Variants of an antibody Fv against intestinal fatty acid-binding protein

The starting design is an antibody Fv modelled against intestinal fatty acid-binding protein. All structures and binding effects here are computed, and it would take experiments to confirm them.

Starting design: VH: QITLKESGPTLVKPTQTLTLTCTVSGFSVANDAVHWIRQPPGKALEWLGVIFKYDIKLYNAAFMSRLTITKDNSKNQVVLTMNNMDPVDTATYYCARTTLQYLAQDYWGQGTLVTVSS VL: DIQMTQSPSSLSASVGDRVTITCKASQDIGKDLAWYQQKPGKAPKLLIYDASKRATGVPDRFSGSGYGTDFTFTISSLQPEDIATYFCQQVWDLPFTFGQGTKLEIK

Target: MAFDGAWKIDRNENYDKFMEKMGINVVKRKLAAHDNLKLIITQEGNKFTVKESSTFRNIEIVFELGVTFNYSLADGTELTGNWNLEGNKLVGKFQRVDNGKELNTVREIIGDEMVQTYVYEGVEAKRIFKKN

This is the structural model for those sequences.
Amino acid sequence: MAFDGAWKIDRNENYDKFMEKMGINVVKRKLAAHDNLKLIITQEGNKFTVKESSTFRNIEIVFELGVTFNYSLADGTELTGNWNLEGNKLVGKFQRVDNGKELNTVREIIGDEMVQTYVYEGVEAKRIFKKN
Amino acid sequence: QITLKESGPTLVKPTQTLTLTCTVSGFSVANDAVHWIRQPPGKALEWLGVIFKYDIKLYNAAFMSRLTITKDNSKNQVVLTMNNMDPVDTATYYCARTTLQYLAQDYWGQGTLVTVSS
Amino acid sequence: DIQMTQSPSSLSASVGDRVTITCKASQDIGKDLAWYQQKPGKAPKLLIYDASKRATGVPDRFSGSGYGTDFTFTISSLQPEDIATYFCQQVWDLPFTFGQGTKLEIK
């Protein structure tokens, strides 16, 4: 499946401003900027298993396409939403539980890279992963 | 039992380099962050910097040109090095722990007074 | 740098009194505020983090509240051992700045 594999963070674009807009304090933003994030993604039909390994935590996330679930960001921000496939893009539409504001995200394979784009309150950021 | 203890010289001459060592017990500097904070006599606390896991370092910009924080995970120690000391740097120097959950300093060393004079 | 202004600078109260200290930040810091107790010649001790949460082992008489720029620290019933200087600290942005302190004395 297109997103299957072991992925390692390579670089970020505008991620500090995105995190600042999310209300994440300077210490957590600095740690996130230097984080050695790894994702192991497995897709079985509509079911995705994502193993996340980072400076902050090691967790496993399981979701089904189109099925709403709850997810906590590493800073403790609680989200509710879902993922769907739209063509070759994995599209995530989430809301923050604390204020109802939208956090939208897209995962896309471009060449040998996985590009994850985030949009929150008009601020766009990217996290770019390479196959490990 | 979590403890931190500062050690090093208590008297330094102007222009000399100060080196202080923070030795910790009850937690690992490999996993938890350690700050350096000072308090000049009769004045407010002044944050100097912090070292996190993976040697990620943040410094107070006012001291950044002459301040270095390093650590030795095997000895469970954090080291403050401060160049070009001046009498205005006379203060009690503390090391203190932070976890990411708190971001505040939940355990402090007893402090060591460093006097800078001729 | 974010300035932290405490009020009052000193305070005299009787055992059993309710004591209130305020801290104002020069900009919005959300809930990223801590309160410390410091006795003469001793290191600070963390009492309150995230504006309102008590640190481990801190008695229930200590509490905090506030969000944004205006923060309040309260001792519900003053005890003799509470004689100290109290500081706020913001942990929103570098450098992590402290208030100048409030010296608390018993009448």

Binder residues carry H: or L: for the heavy or light chain and are numbered sequentially along each chain, not by an antibody scheme. Residues without a prefix belong to the target.

The Fv sits over a helical stretch of the target and the loops beside it. In CDR-H2, H:F52 rests on L31, H:I56 on H34 and H:L58 on K30, while H:K53 and H:Y54 meet the loop residue T55. In CDR-H3, H:L100 lies against L31 and F56, and H:L103 against V27 and K28. In CDR-L3, L:W92 covers G23 and N25 and forms a backbone-to-backbone hydrogen bond with V26. L:L94 touches V26, and L:F96 touches both V26 and V27.

Mutant 1. H:I56T + H:L58A + L:D93Y makes predicted binding much weaker than in the starting design. The heavy-chain edits shorten the hydrophobic side chains that met H34 and K30, while the light-chain edit replaces an aspartate that only grazed V26. The mutant cannot be placed reliably on the target, so its contacts are unknown. Lost packing against the helix is a plausible cause, but no single edit can be blamed.

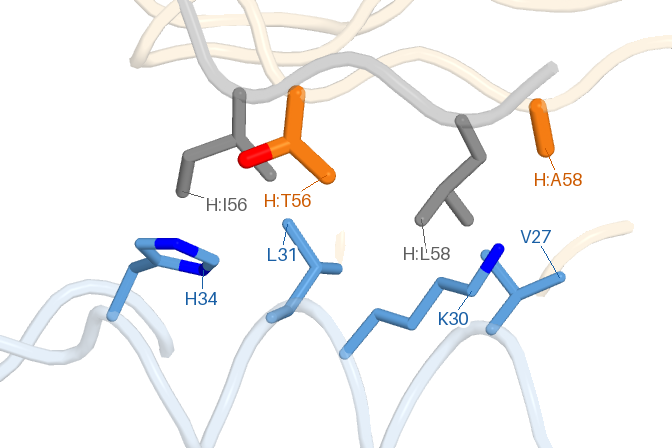
H:I56T and H:L58A near V27, K30, L31 and H34, with old side chains in gray, new ones in orange and target residues in blue. These views use one predicted model apiece and draw its polar contacts as dashes; the text follows the consensus of the predictions, so the two can differ.

Mutant 2. Here H:I56S is examined. Predicted binding to the target is diminished by it. Isoleucine offered a nonpolar surface to H34, which a short, polar serine probably cannot supply. The modelled complex is too uncertain to confirm this.

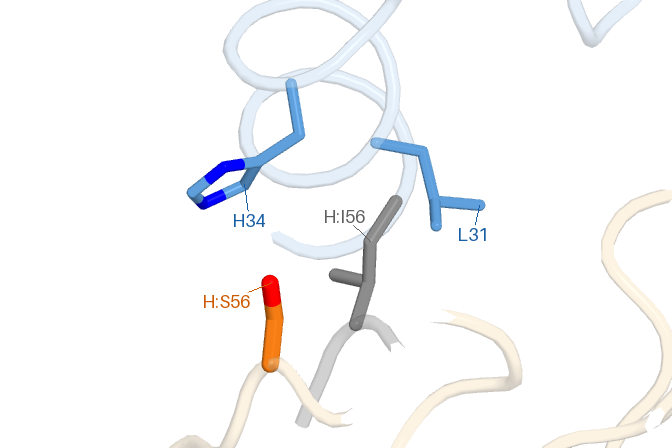
H:I56S beside target L31 and H34.

Mutant 3. What H:L58Q is predicted to do to binding is weaken it. Leucine lay against K30, whose long aliphatic stem suits a hydrophobic neighbour. Glutamine has enough reach but ends in a polar amide that may fit less well. Again there is no dependable structure to check, and the starting design remains the best so far.

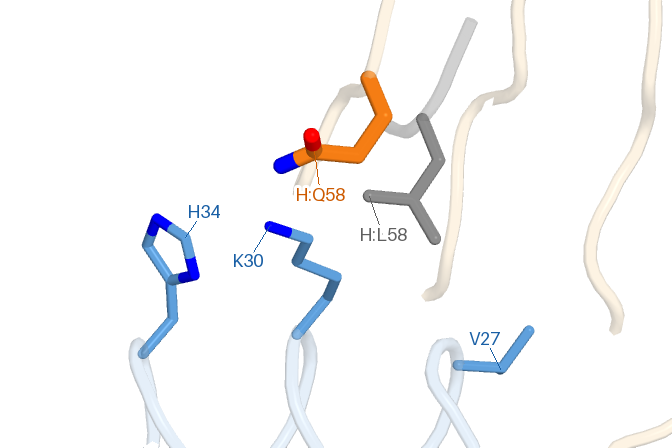
H:L58Q with target V27, K30 and H34.

Mutant 4. For the binder carrying L:F96W, the computed association with the target is on par with the best design so far. Phenylalanine touched V26 and V27, whereas tryptophan keeps only V27. Either aromatic ring seems adequate for this nonpolar patch, and the edit is not kept.

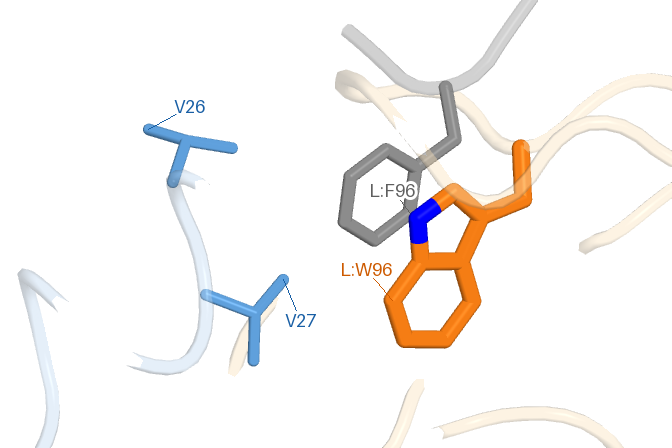
L:F96W next to target V26 and V27.

Mutant 5. If H:I56M is introduced, binding is expected to stay about the same. Methionine preserves the contact with H34 and also reaches L31. Set beside the serine result, this suggests that the position needs a sizeable side chain with nonpolar surface, though its shape can vary. Isoleucine stays.

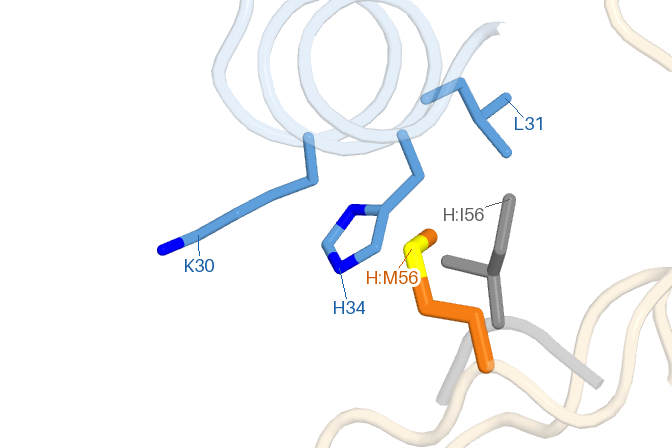
H:I56M with target K30, L31 and H34.

Mutant 6. H:F52W + L:D93Y is classified as neutral for predicted affinity. H:W52 adds V27 to the existing L31 contact, and H:K53 and H:Y54 now meet L31 too. At L:93, a faint contact with V26 gives way to an equally faint one with E20. The edits may each be neutral here or may offset one another, and neither is carried forward.

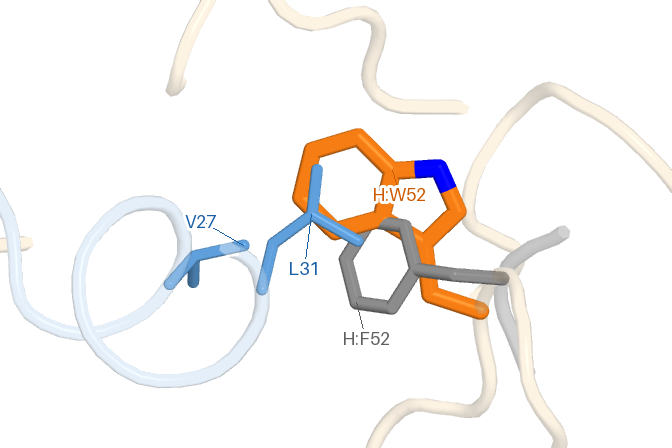
H:F52W beside target V27 and L31.

Mutant 7. H:Q101I makes predicted binding stronger. The glutamine in CDR-H3 had no stable contact with the target, whereas the isoleucine residue forms a backbone hydrogen bond to K28 in the helix. Its side chain cannot hydrogen-bond, so the effect is presumably indirect, with the β-branched residue favoring a loop shape that presents the main chain. This becomes the best design so far.

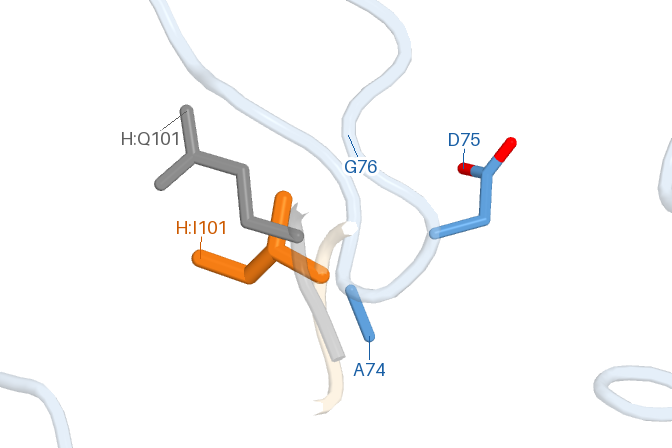
H:Q101I near target A74, D75 and G76, with the previous binder superimposed on the new pose.

Mutant 8. Here L:L94T is examined. Modelled binding is enhanced by it. In the best design so far, L:L94 lies against V27. The smaller threonine only brushes V27 and K30, and H:L58 gains a contact with V27. Trimming the light-chain residue may let the heavy chain settle onto that valine. The edit is kept alongside H:Q101I.

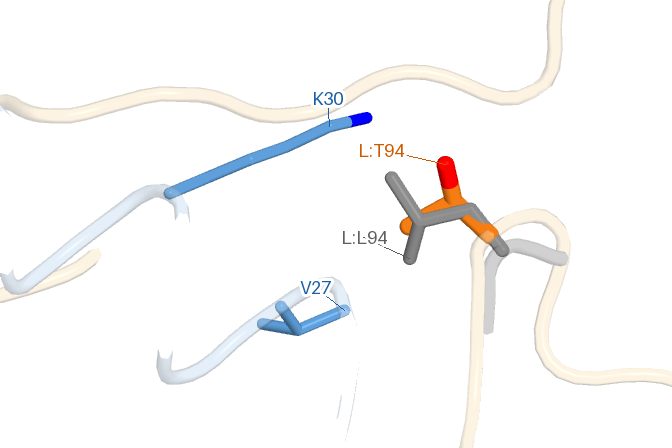
L:L94T beside target V27 and K30.

Mutant 9. What H:Y54N + H:I56Y + H:L100A is predicted to do to binding is strengthen it. H:N54 stays against T55 and adds hydrogen bonds to it and to the backbone of H34. H:I56, by now resting on L31, gives way to a tyrosine that spans K30, L31 and H34, a broad surface well suited to a flat ring. H:A100 retains the leucine's contact with F56, while L:W92 loses G23. The gain cannot be assigned to one edit, and all three are carried forward.

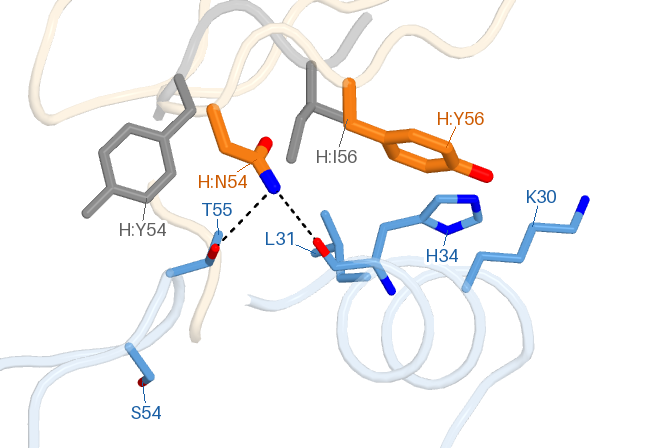
H:I56Y and H:Y54N among target K30, L31, H34, S54 and T55.

Mutant 10. For the binder carrying L:W92L, the computed association is disfavored relative to the best design so far. Tryptophan covered I24, N25 and V26, where a target loop enters the helix, and its backbone bonded to that of V26. Leucine only skims N25, V26 and V27, and the hydrogen bond is gone. The large indole probably both supplies surface and holds the backbone in register, so it stays.

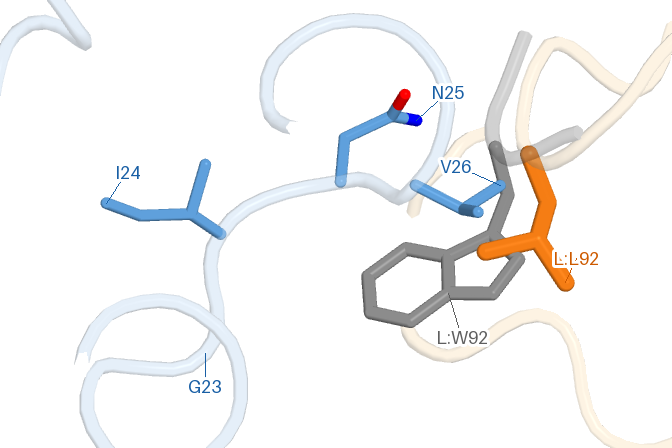
L:W92L with target G23, I24, N25 and V26.

Mutant 11. If H:N54Y is introduced, binding is expected to stay about the same. The restored tyrosine gives up the hydrogen bonds to H34 and T55 and lies against N36, S54 and T55. H:K53 gains a contact with S54, while H:Y56 loses K30. Wider packing appears to make up for the lost polar bonds, which also suggests that asparagine was not essential to mutant 9. The best design so far is unchanged.

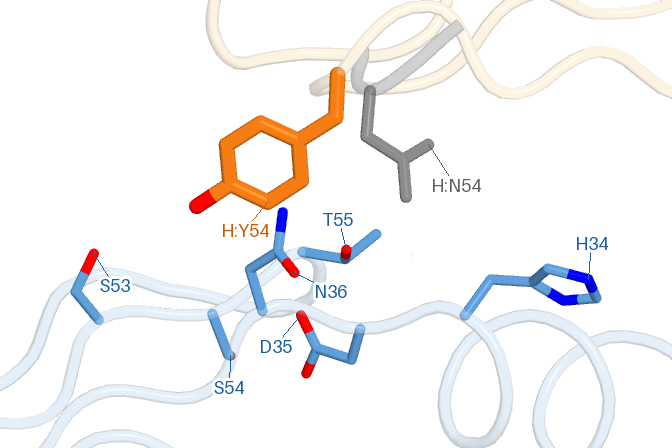
H:N54Y near target H34 to N36 and S53 to T55.

Mutant 12. L:D93Y is classified as strongly reducing predicted affinity. Tyrosine touches V26, as the aspartate does by this stage, but its neighbours suffer. L:W92 loses both its packing and its backbone hydrogen bond with V26, and L:D32 in CDR-L1 no longer rests on N25. The bulky ring seems to unseat the light chain. Its tolerance in mutant 6 may reflect the looser contact with V26 there, or the accompanying edit. Aspartate stays.

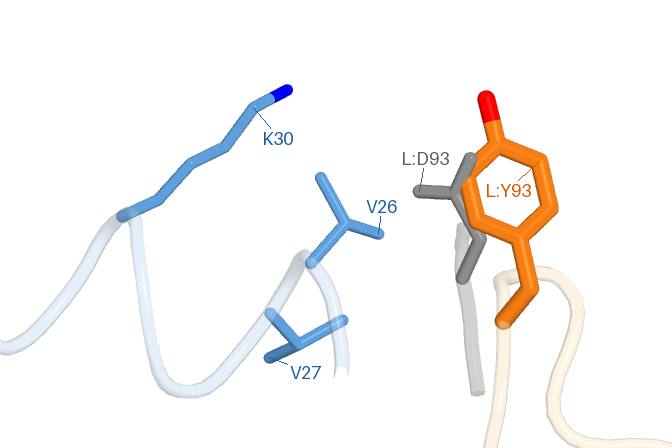
L:D93Y with target V26, V27 and K30.

Mutant 13. H:N54Y + H:T98S makes predicted binding stronger. Tyrosine again gives up the asparagine's hydrogen bonds while staying against T55, and neither threonine nor serine at H:98 has a lasting target contact. Elsewhere, H:F52 gains V27 and H:I101 gains F56. Since H:N54Y alone was neutral in the same design, the gain points to H:T98S, by itself or together with the tyrosine. Removing a methyl group may let the heavy-chain loops settle differently. Both edits enter the best design so far.

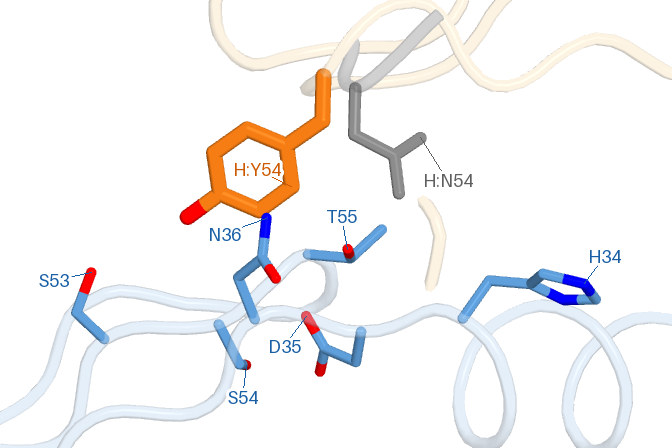
H:N54Y with target H34, D35, N36, S53, S54 and T55.

Mutant 14. Here H:Y54Q + L:T94L is examined. Computed binding is diminished by the pair. Glutamine only grazes N36 and T55, where tyrosine sat against T55. Leucine at L:94 regains V27, while H:F52 and H:L58 both lose it. This agrees with the competition for V27 inferred from mutant 8, although either edit could contribute. Neither is kept.

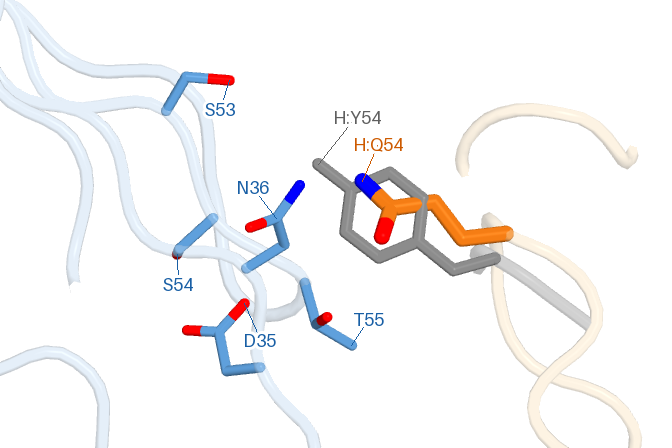
H:Y54Q near target D35, N36, S53, S54 and T55.

Mutant 15. What H:F52I is predicted to do to binding is weaken it greatly. Isoleucine meets V27 and L31 just as phenylalanine did, so the contacts do not explain the loss. A flat aromatic face may fit this side of the helix better than a branched chain, consistent with the tolerance of tryptophan in mutant 6. Phenylalanine stays.

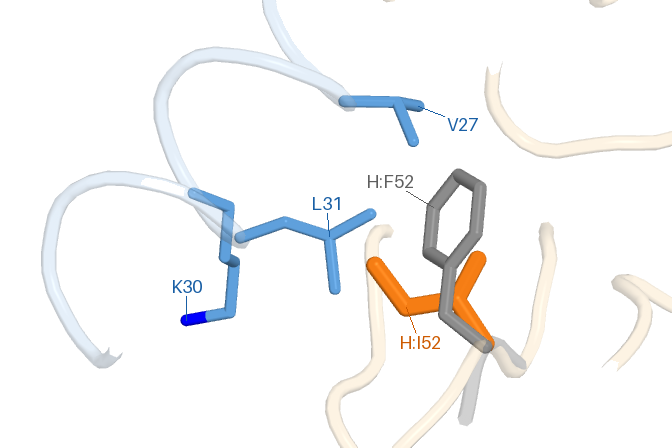
H:F52I beside target V27, K30 and L31, with the previous binder superimposed on the new pose.

Mutant 16. For the binder carrying H:Y54N + L:V91A + L:D93V, the modelled association is strongly disfavored relative to the best design so far. Locally, little is lost: H:N54 stays on T55 and adds a hydrogen bond to it, L:A91 keeps the backbone bond to N25, and L:V93 still meets V26. However, the backbone bond between L:W92 and V26 disappears, H:F52 loses V27 and H:I101 loses F56. The same bond broke in mutant 12, which casts suspicion on replacing L:D93 without isolating it. None of the edits is kept.

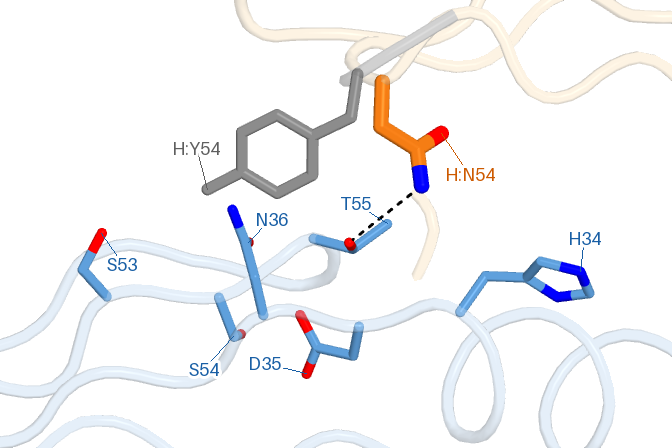
H:Y54N near target H34 to N36 and S53 to T55.

The best design overall is mutant 13, which is predicted to bind far better than the start. It carries H:I56Y + H:T98S + H:L100A + H:Q101I + L:L94T, with H:54 back at its starting tyrosine, and its interface is modelled with confidence.

Final design: VH: QITLKESGPTLVKPTQTLTLTCTVSGFSVANDAVHWIRQPPGKALEWLGVIFKYDYKLYNAAFMSRLTITKDNSKNQVVLTMNNMDPVDTATYYCARSTAIYLAQDYWGQGTLVTVSS VL: DIQMTQSPSSLSASVGDRVTITCKASQDIGKDLAWYQQKPGKAPKLLIYDASKRATGVPDRFSGSGYGTDFTFTISSLQPEDIATYFCQQVWDTPFTFGQGTKLEIK

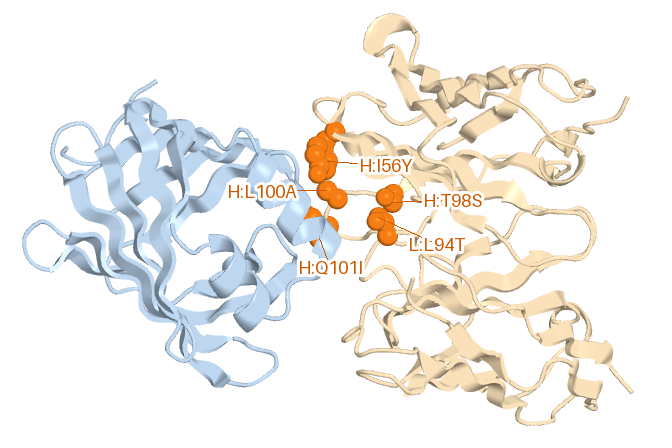
The whole final complex, with the target in pale blue, the binder in pale orange and side chains that differ from the start as orange spheres.

The predictions favor a binder that covers the target helix with aromatic and aliphatic side chains. That means an aromatic ring at H:52 over V27 and L31, and a large residue such as tyrosine at H:56 across K30, L31 and H34. H:L58, H:L103 and an aromatic residue at L:96 gather around V27, where a small threonine at L:94 appears to leave room for them.

At the entrance to the helix, they favor tryptophan at L:92 and aspartate at L:93, with the backbone bond from L:W92 to V26 intact and with L:D32 and L:V91 hydrogen-bonded to N25. Around the T55 and F56 loop, tyrosine or asparagine can serve at H:54, H:K53 bonds to N58 and the S54 backbone, and alanine suffices at H:100. Isoleucine at H:101 links F56 with K28, and serine at H:98 seems to help indirectly.

The predictions argue against small polar residues at H:56, glutamine at H:58, aliphatic replacements for the rings at H:52 and L:92, and tyrosine at L:93 once that position sits against V26. They also warn against edits that keep their own contacts but cost a neighbour its backbone hydrogen bond to the target.